A nanobody against an Actinomycetospora polyketide cyclase family protein

A glutamate marks this site: it sits in a β-strand beside a mostly hydrophobic patch, with its backbone open to hydrogen bonding. The target is a polyketide cyclase/dehydrase/lipid transport protein from Actinomycetospora, and the binder is a 120-residue nanobody. Every structure and binding outcome here is computed, not measured.

Target: MTADLAGPGQPHPAGWRAHTHVHRFTVAAPRERVWAWLCDPATFTDTQVGPFRVEFLGGGFETGVLTTHHGPLLHLPGVLGEIRDGEYRDLQYLYGAFAVSFRLLRPTRLQFRLNDAADAPAGTAVELQIDAHVRPVFLRPWELAQRLFWRRFETWARRSVEVSRQPT

Starting nanobody: EVQLAESGGGLVEPGGSLRLSCAASGRTSNILVLGWGRQAPGKQRELVATIHRLGYTFYVDSVKGRFTISRDNAKNTVYLQMNSLKPEDTAVYYCNAIFVEERGRLDWSWGQGTQVTVSS

Predicted complex (target, then binder):
């Protein structure tokens, strides 16, 4: 079963692959708390998954806000798209700059979906999807990098939302 | 429903300057971001600079300090002032717009491009 990638405005380079990575996890917290954390710009400027951070420019968290993602060898601007309160947020990347690897990959979109967890009372199911155009030779390294990064994100999310463990 | 027309490309010597313009027409009130990308022969298109409707700008590191993006909201026109040009800046430069379609959905529009060649 093939789901259409939500078509980013970025051109699809000839000979590159459209790649989608989906990561799913559960947080033992009410959906409203997870949502508030996920959509608070301070979450991403004050705490990070490893060496990465995100800035939100031009206001709070709403459609049209410009973002920038920063990390080692990474500078990736984006614009927030559709937001459905407590349920869904869309981020469409602009053509970004990886100092080393822009010739190998271009991330295009990051979507988050939240639902009440089916198997955990008062829990939240988080689903994220990151899309990219990737040169075939870099497809496997990119997939591995996504699996590793989002596992660390998952840990960070749980630690952050379960405030009793880390009050700073 | 947003159409973009670039102009201002040309041939210039290393160290020289050019100013690109891009006029937007159609449903311009929904535009959130205007910007420039570029594509060198045999390479992939890359972001160069963007300007948000609130005036925030972003530049790729390779052009910071040399390129300046600006916009004239009354004319729905975006400009790219390119100074201290280098041979590696040689590319077709494309204007782009990101605009809000239905209830927060974003859509993108691209111009047809203008050639910039930096060579002696």
């Amino acid at each position: 079963m093939t789901a259409d990638l939500a078509g980013p405005g970025q051109p699809h380079p000839a000979g590159w692959r459209a790649h989608t990575h989906v990561h799913r996890f559960t947080v033992a917290a009410p959906r409203e708390r997870v949502w508030a954390w996920l959509c608070d710009p301070a979450t991403f400027t004050d705490t990070q998954v490893g060496p990465f951070r995100v800035e939100f420019l031009g206001g709070g968290f709403e459609t049209g806000v410009l973002t920038t993602h920063h990390g080692p060898l990474l500078h990736l601007p984006g614009v927030l798209g559709e937001i459905r309160d407590g349920e869904y947020r869309d981020l469409q990347y602009l053509y970004g700059a990886f100092a080393v690897s822009f010739r190998l990959l271009r991330p295009t979109r990051l979507q988050f979906r939240l639902n009440d967890a089916a198997d955990a009372p008062a829990g939240t199911a988080v689903e994220l999807q990151i899309d990219a155009h990737v040169r075939p030779v870099f497809l496997r390294p990119w997939e591995l990098a996504q699996r590793l990064f989002w596992r660390r994100f998952e840990t960070w999310a749980r630690r952050s939302v379960e405030v009793s463990r880390q009050p700073t | 429903e947003v159409q973009l027309a670039e102009s201002g490309g040309g041939l210039v010597e290393p160290g020289g300057s050019l100013r690109l313009s891009c006029a937007a027409s159609g449903r311009t009130s929904n535009i959130l971001v205007l910007g420039w990308g570029r594509q060198a022969p045999g390479k992939q298109r890359e972001l160069v600079a963007t300007i948000h409707r609130l005036g925030y700008t972003f530049y790729v590191d390779s052009v910071k300090g040399r390129f300046t993006i600006s916009r004239d909201n009354a004319k729905n026109t975006v400009y790219l002032q390119m100074n201290s040009l280098k041979p590696e800046d040689t590319a077709v430069y494309y204007c782009n717009a990101i605009f809000v379609e239905e209830r927060g959905r974003l859509d993108w529009s691209w111009g047809q491009g203008t050639q910039v060649t930096v060579s002696s």

Numbering is sequential along each chain, with no antibody scheme. The glutamate is target E82, which pairs backbone to backbone with G104 in the binder's CDR3. Further along that loop, L106 lies on the target's strands and W108 on its N-terminal loop. Binder H52, in CDR2, hydrogen-bonds to the backbone of target G64, while framework R45, L47 and W110 cover target P11 and Y95. Each mutant is made from the best design so far, the incumbent, and compared with it. Substitutions are always in the binder.

1. L32G+L54N+G104R+L106Q alters all three CDRs. L32 rests on target G64, L54 grazes target G58, G104 pairs with target E82, and L106 covers target V79, G81 and Q92. Predicted engagement of the target wanes sharply, and no reliable binding mode emerges. Stripping hydrophobic surface from 32 and 106 is a plausible cause, but the four substitutions cannot be separated.

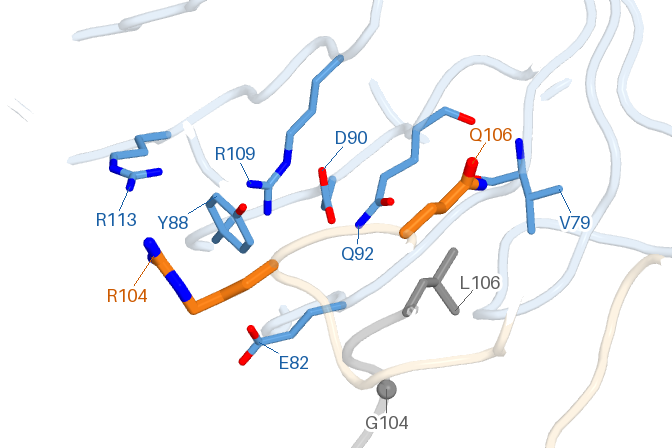
L106Q and G104R, overlaid on the earlier pose near target V79, E82 and Q92, with old side chains gray, new ones orange and target residues blue. Each close-up shows one of several predicted models, with close polar atoms joined by dashes; a bond that most other predictions lack is treated as absent in the text.

2. The binder is altered by L32F+L106P, at the leucines touching target G64 and the target's V79, G81 and Q92 patch. Its predicted grip is greatly loosened, and the complex cannot be placed with confidence. Proline restricts the backbone and removes an amide hydrogen, which may distort CDR3; phenylalanine may also crowd position 32.

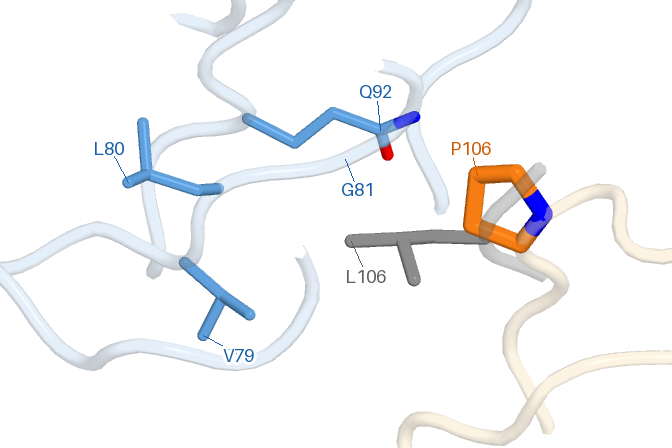
L106P, overlaid on the earlier pose beside target V79, G81 and Q92.

3. T50D+G104Y replaces a CDR2 threonine that brushes target L94 and the glycine paired with target E82. Following these substitutions, the modelled complex shows severely impaired binding, with no dependable pose. A carboxylate beside a leucine would be costly to bury, and an aromatic ring may not suit the strand pairing.

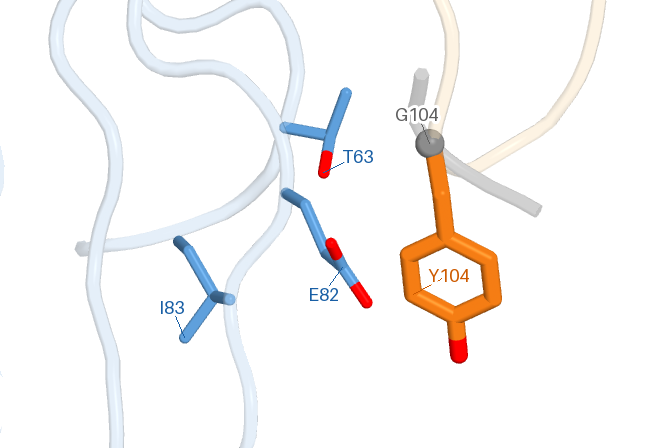
G104Y with target T63, E82 and I83.

4. L32Y+V33T+Y56L+L106M changes L32 on target G64, V33 at the edge of target V79, Y56 on target L57 and L66, and L106 on its strand patch. With these in place, the binder is predicted to fall far short of the incumbent. No convincing arrangement forms. Even the fairly conservative methionine cannot be judged amid so much change to the hydrophobic face.

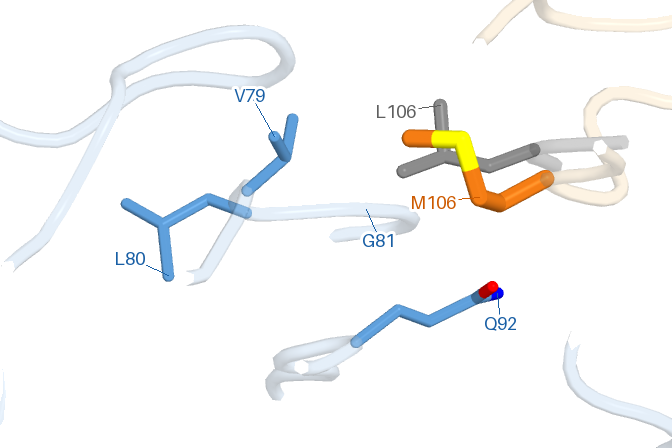
L106M, overlaid on the earlier pose beside target V79, G81 and Q92.

5. I98L+W108F makes two mild changes in CDR3, where I98 just reaches target L94 and W108 lies along target P8, G9 and Q10. Computed engagement drops steeply, leaving no trustworthy pose. Phenylalanine has less surface than tryptophan and no ring NH, so the target's loop may need an indole, although the altered branching at 98 could matter too.

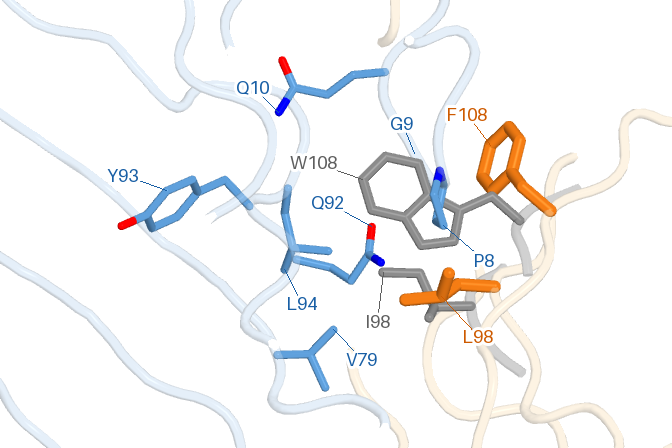
W108F and I98L with target P8, G9, Q10, V79 and L94.

6. L54H+G104F alters the leucine skimming target G58 and the glycine that pairs with target E82. The binder's modelled hold is much weakened, and its position becomes uncertain. Since 54 is peripheral, suspicion falls on 104, where a second aromatic residue now accompanies a large loss. The starting design is still the incumbent.

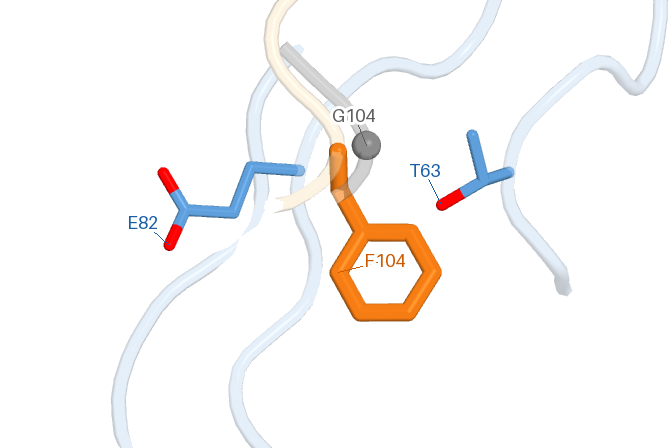
G104F, overlaid on the earlier pose near target T63 and E82.

7. F58I+G104Q replaces the CDR2 ring lying on target H75 and P77, along with the glycine opposite target E82. Following this pair, the complex shows improved predicted binding, and the mutant becomes the incumbent. I58 keeps target P77 and trades H75 for L57 and L66. Q104 preserves the backbone pairing, leans on target E82 and hydrogen-bonds to target T63, while binder L32 leaves target G64. A branched aliphatic among leucines and a neutral amide beside a hydroxyl both make sense; either could supply the gain.

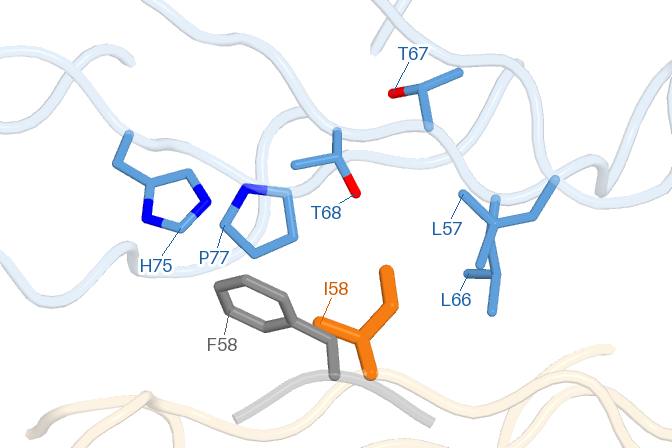
F58I with target L57, L66, H75 and P77.

8. L54K+R105K changes L54, which now has no lasting target contact, and R105, which grazes target E82. With both lysines in place, the binder is predicted to outbind the incumbent, and both are carried forward. K54 lightly touches target E62, and K105 stays at the fringe of target E82. Such slight contacts explain little, though a new positive charge near a glutamate may help.

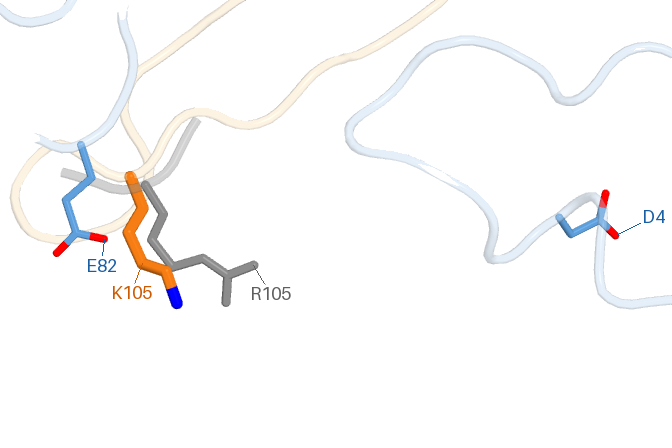
R105K with target D4 and E82.

9. Y59R+I98E puts charges where Y59 brushes target H75 and I98 brushes target V79 and L94. Predicted engagement falls away badly, and no credible complex forms. The glutamate is the likelier culprit, since it would have to shed water between two aliphatic side chains with little to compensate.

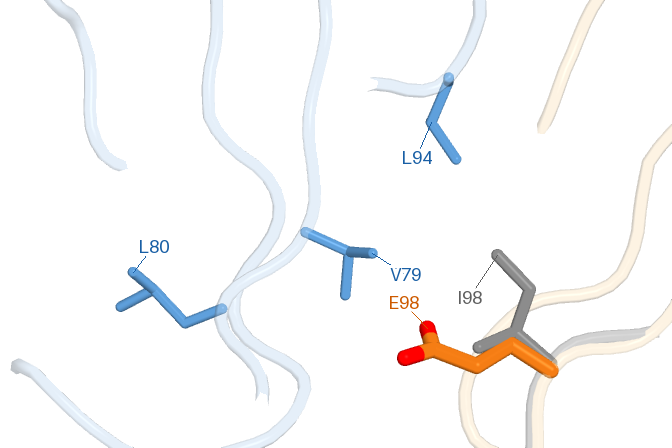
I98E, overlaid on the earlier pose near target V79, L80 and L94.

10. Y59R+L106I repeats the arginine near target H75 and changes the leucine now spanning target T63, V79, G81 and Q92. The predicted grip stays about as it was, so the incumbent is retained. R59 makes no steady contact, and I106 keeps only target G81 and Q92. Binder K105 settles against target E82, while W108 loses target Q10. Isoleucine seems an adequate stand-in, and the tolerance of R59 points further toward I98E as the trouble in mutant 9.

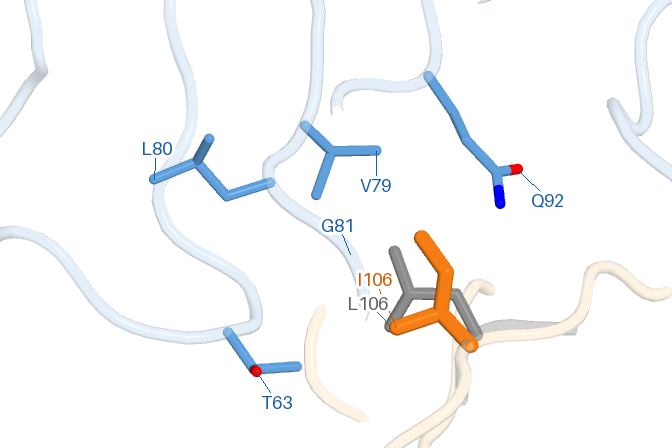
L106I with target T63, V79, G81 and Q92.

11. V33I+Y59A enlarges the CDR1 valine resting on target L66 and trims the tyrosine near target H75. Following these changes, computed binding is essentially unchanged, and neither is kept. I33 adds target V79 to its L66 contact, with no evident benefit, and A59 still skims target H75. The ring at 59 appears dispensable.

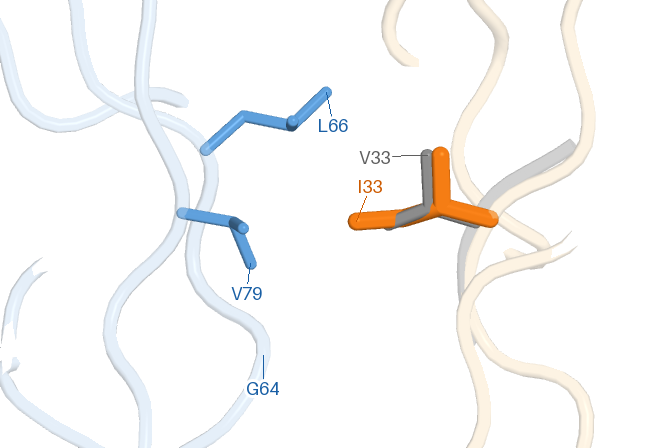
V33I with target G64, L66 and V79.

12. Y56R+L106N replaces the ring lying over target L57 and G58 and the leucine on target T63, V79, G81 and Q92. With these in place, the modelled binder greatly underperforms the incumbent and finds no settled pose. Both substitutions put polar groups where nonpolar surface met the target, so either could account for the loss.

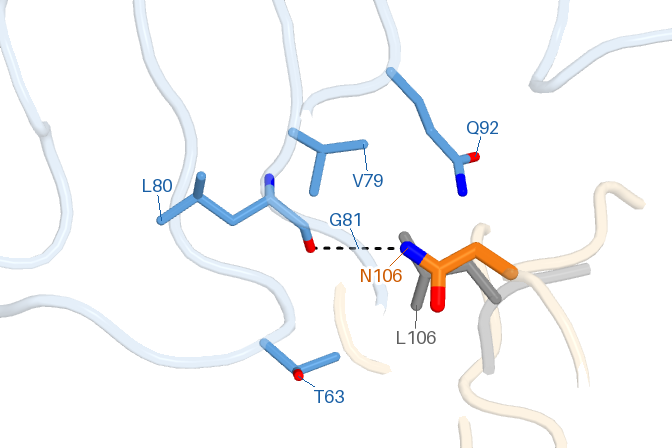
L106N with target T63, V79, G81 and Q92.

13. Y56A+I98V shortens the tyrosine on target L57 and G58 and the isoleucine bordering target V79 and L94. Engagement is predicted to weaken markedly, although a pose survives. A56 retains only target L57, V98 only a slight touch on target V79, and binder W108 loses target Q10. Both smaller side chains probably leave gaps in the packing.

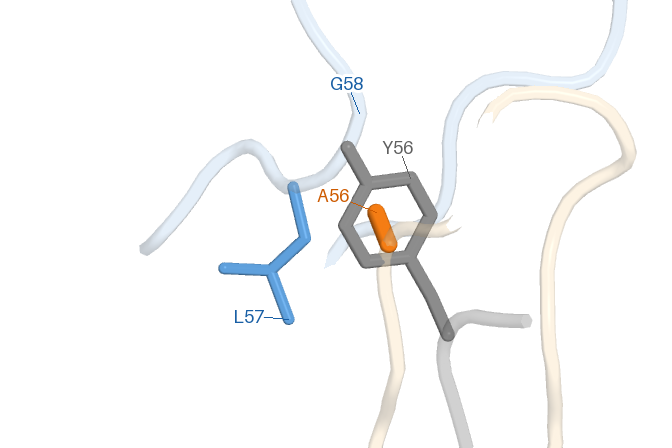
Y56A with target L57 and G58.

14. The binder is altered by T50F+Q104H+L106N+W108Q. T50 now rests on target L94, Q104 hydrogen-bonds to target T63, and L106 covers its usual patch. W108 contacts target P8, G9, Q10 and L94, with hydrogen bonds to the P8 backbone and Q92. The predicted grip slackens drastically, with no reliable placement. Removing both large hydrophobic side chains from this stretch of CDR3 could suffice, whatever the new rings contribute.

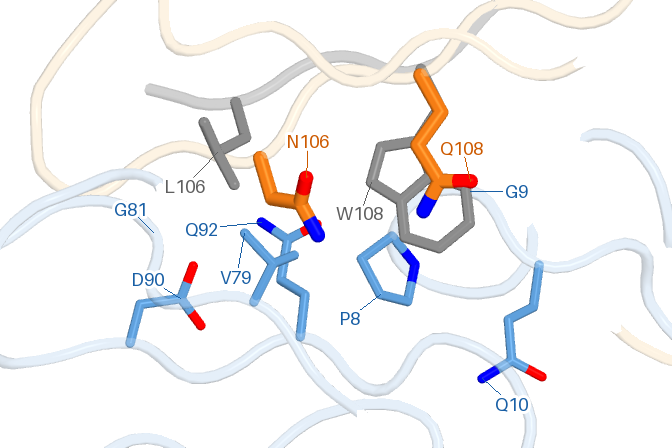
W108Q and L106N, overlaid on the earlier pose near target P8, G9, Q10, V79 and Q92.

15. L32V+Y56W+F99L+E101R changes L32, now on target T63, Y56 on target L57 and G58, and two CDR3 residues without steady contacts. Following these substitutions, the complex shows stronger predicted binding, and all four enter the incumbent. V32 sits on target G64, W56 covers the same residues as the tyrosine, and L99 and R101 remain out of steady contact. Elsewhere, binder K105 forms a salt bridge with target E82, V100 meets target T63 and Q44 meets target R106, while W108 releases target P8. The broader ring or a resettled CDR3 may be responsible, but no substitution is isolated.

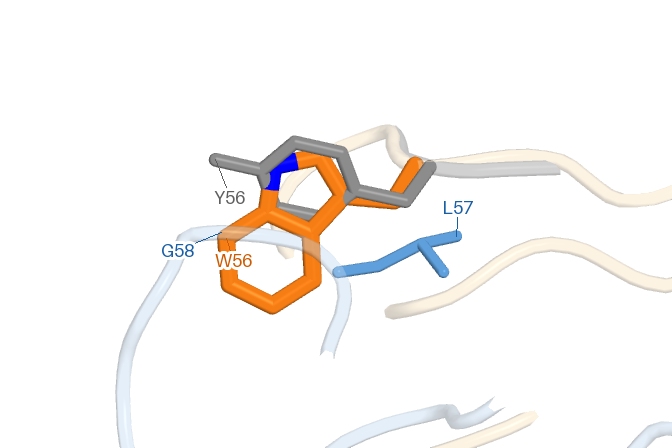
Y56W with target L57 and G58.

16. T57L+I58S+L106G+W108H alters T57, which grazes target L57, and I58, which lies on target L57, L66 and P77. It also removes L106 from target V79, G81 and Q92, and W108 from target G9, Q10, Q92 and L94. With these in place, the binder is expected to trail the incumbent by a wide margin. No firm pose remains, probably because CDR2 and CDR3 lose hydrophobic surface at once.

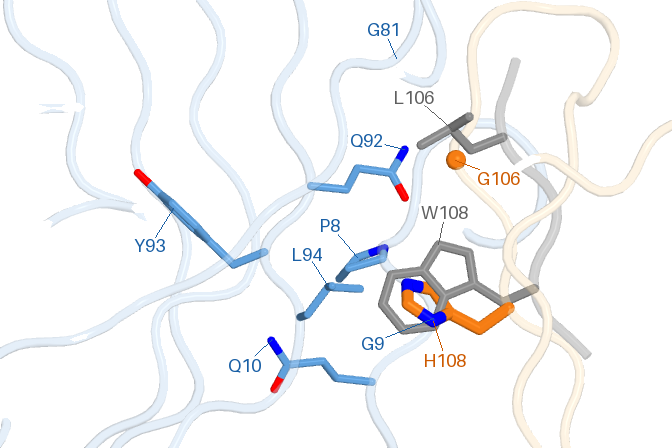
W108H and L106G, overlaid on the earlier pose near target G9, Q10, G81, Q92 and L94.

17. I98M+L106F changes the isoleucine at the margin of target V79 and L94 and the leucine on target V79, G81 and Q92. Computed engagement declines sharply, and the binder shifts. M98 reaches target G64 and V79, while F106 leaves V79 and adds target T63 and E82. Binder W108 regains target P8, but Q104 loses its packing against target T63 and its backbone pairing with E82, and binder R45 loses a backbone hydrogen bond to target R106. The new side chains seem to gain contacts by pushing the binder out of register.

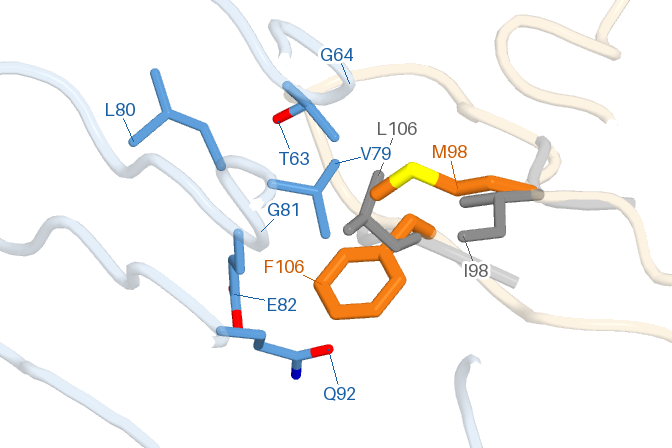
L106F and I98M with target T63, G64, V79 and E82, the old binder overlaid on the new pose.

18. Q104M+W108L replaces two hydrogen-bonding side chains. Q104 bonds to target T63 and the backbones of E82 and I83; W108 bonds to target Q92 and lies on G9, Q10 and L94. The modelled grip is loosened considerably. M104 still touches target T63 and E82 but makes none of those bonds, and L108 reaches only target P8 and G9. Binder K105 loses its salt bridge, and W110 its hydrogen bond to the target G9 backbone. Hydrophobic contact alone apparently cannot replace this polar network.

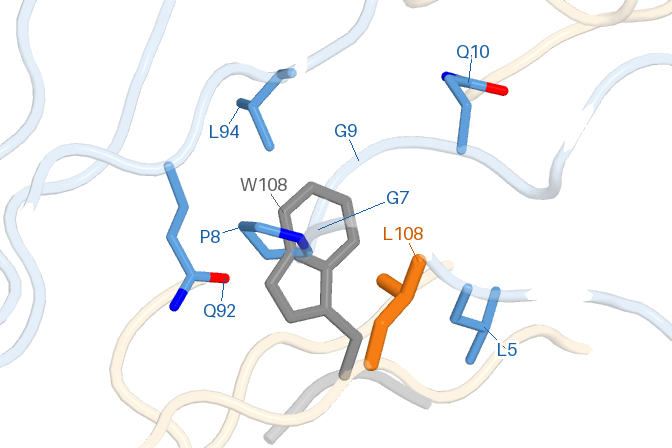
W108L with target P8, G9, Q10, Q92 and L94.

The best design overall is mutant 15, which carries L32V+L54K+Y56W+F58I+F99L+E101R+G104Q+R105K and is predicted, in a confidently modelled complex, to bind far better than the start.

Final nanobody: EVQLAESGGGLVEPGGSLRLSCAASGRTSNIVVLGWGRQAPGKQRELVATIHRKGWTIYVDSVKGRFTISRDNAKNTVYLQMNSLKPEDTAVYYCNAILVRERQKLDWSWGQGTQVTVSS

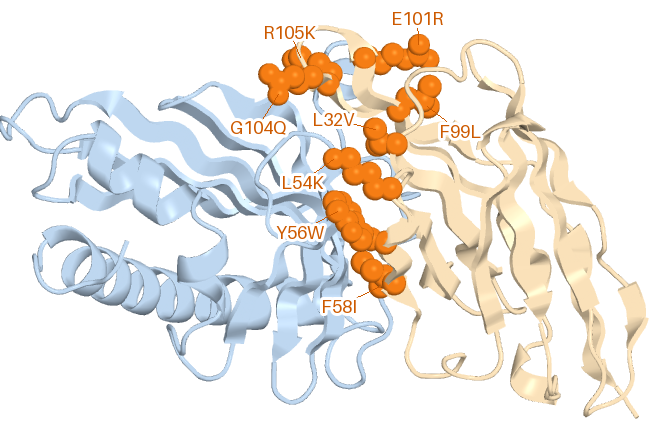
The final complex, with the target pale blue, the binder pale orange and side chains that differ from the start as orange spheres.

The predictions favor a binder whose CDR3 carries much of the interface. Glutamine at 104 pairs with the target E82 backbone and bonds to target T63 and I83. A leucine-sized branched side chain at 106 covers target V79, G81 and Q92, and tryptophan at 108 links the target's N-terminal loop to Q92 and L94. Isoleucine at 98 seems worth keeping despite its slight contact, since every mutant replacing it fares much worse.

In CDR2, the models favor a large aromatic at 56 and isoleucine at 58, against target L57, G58, L66 and P77, while position 59 is permissive. Valines at 32 and 33 suit target G64 and L66, and lysines at 54 and 105 form salt bridges with target E62 and E82. Binder H52 and the framework contacts from R45, L47 and W110 persist but are never varied, and binder K43 remains near the like charge of target R103.

The predictions argue against acidic residues at 50 or 98, aromatics or arginine at 104, polar residues, glycine, proline or a ring at 106, and anything smaller than tryptophan at 108. Because every mutant combines substitutions, these preferences remain inferences.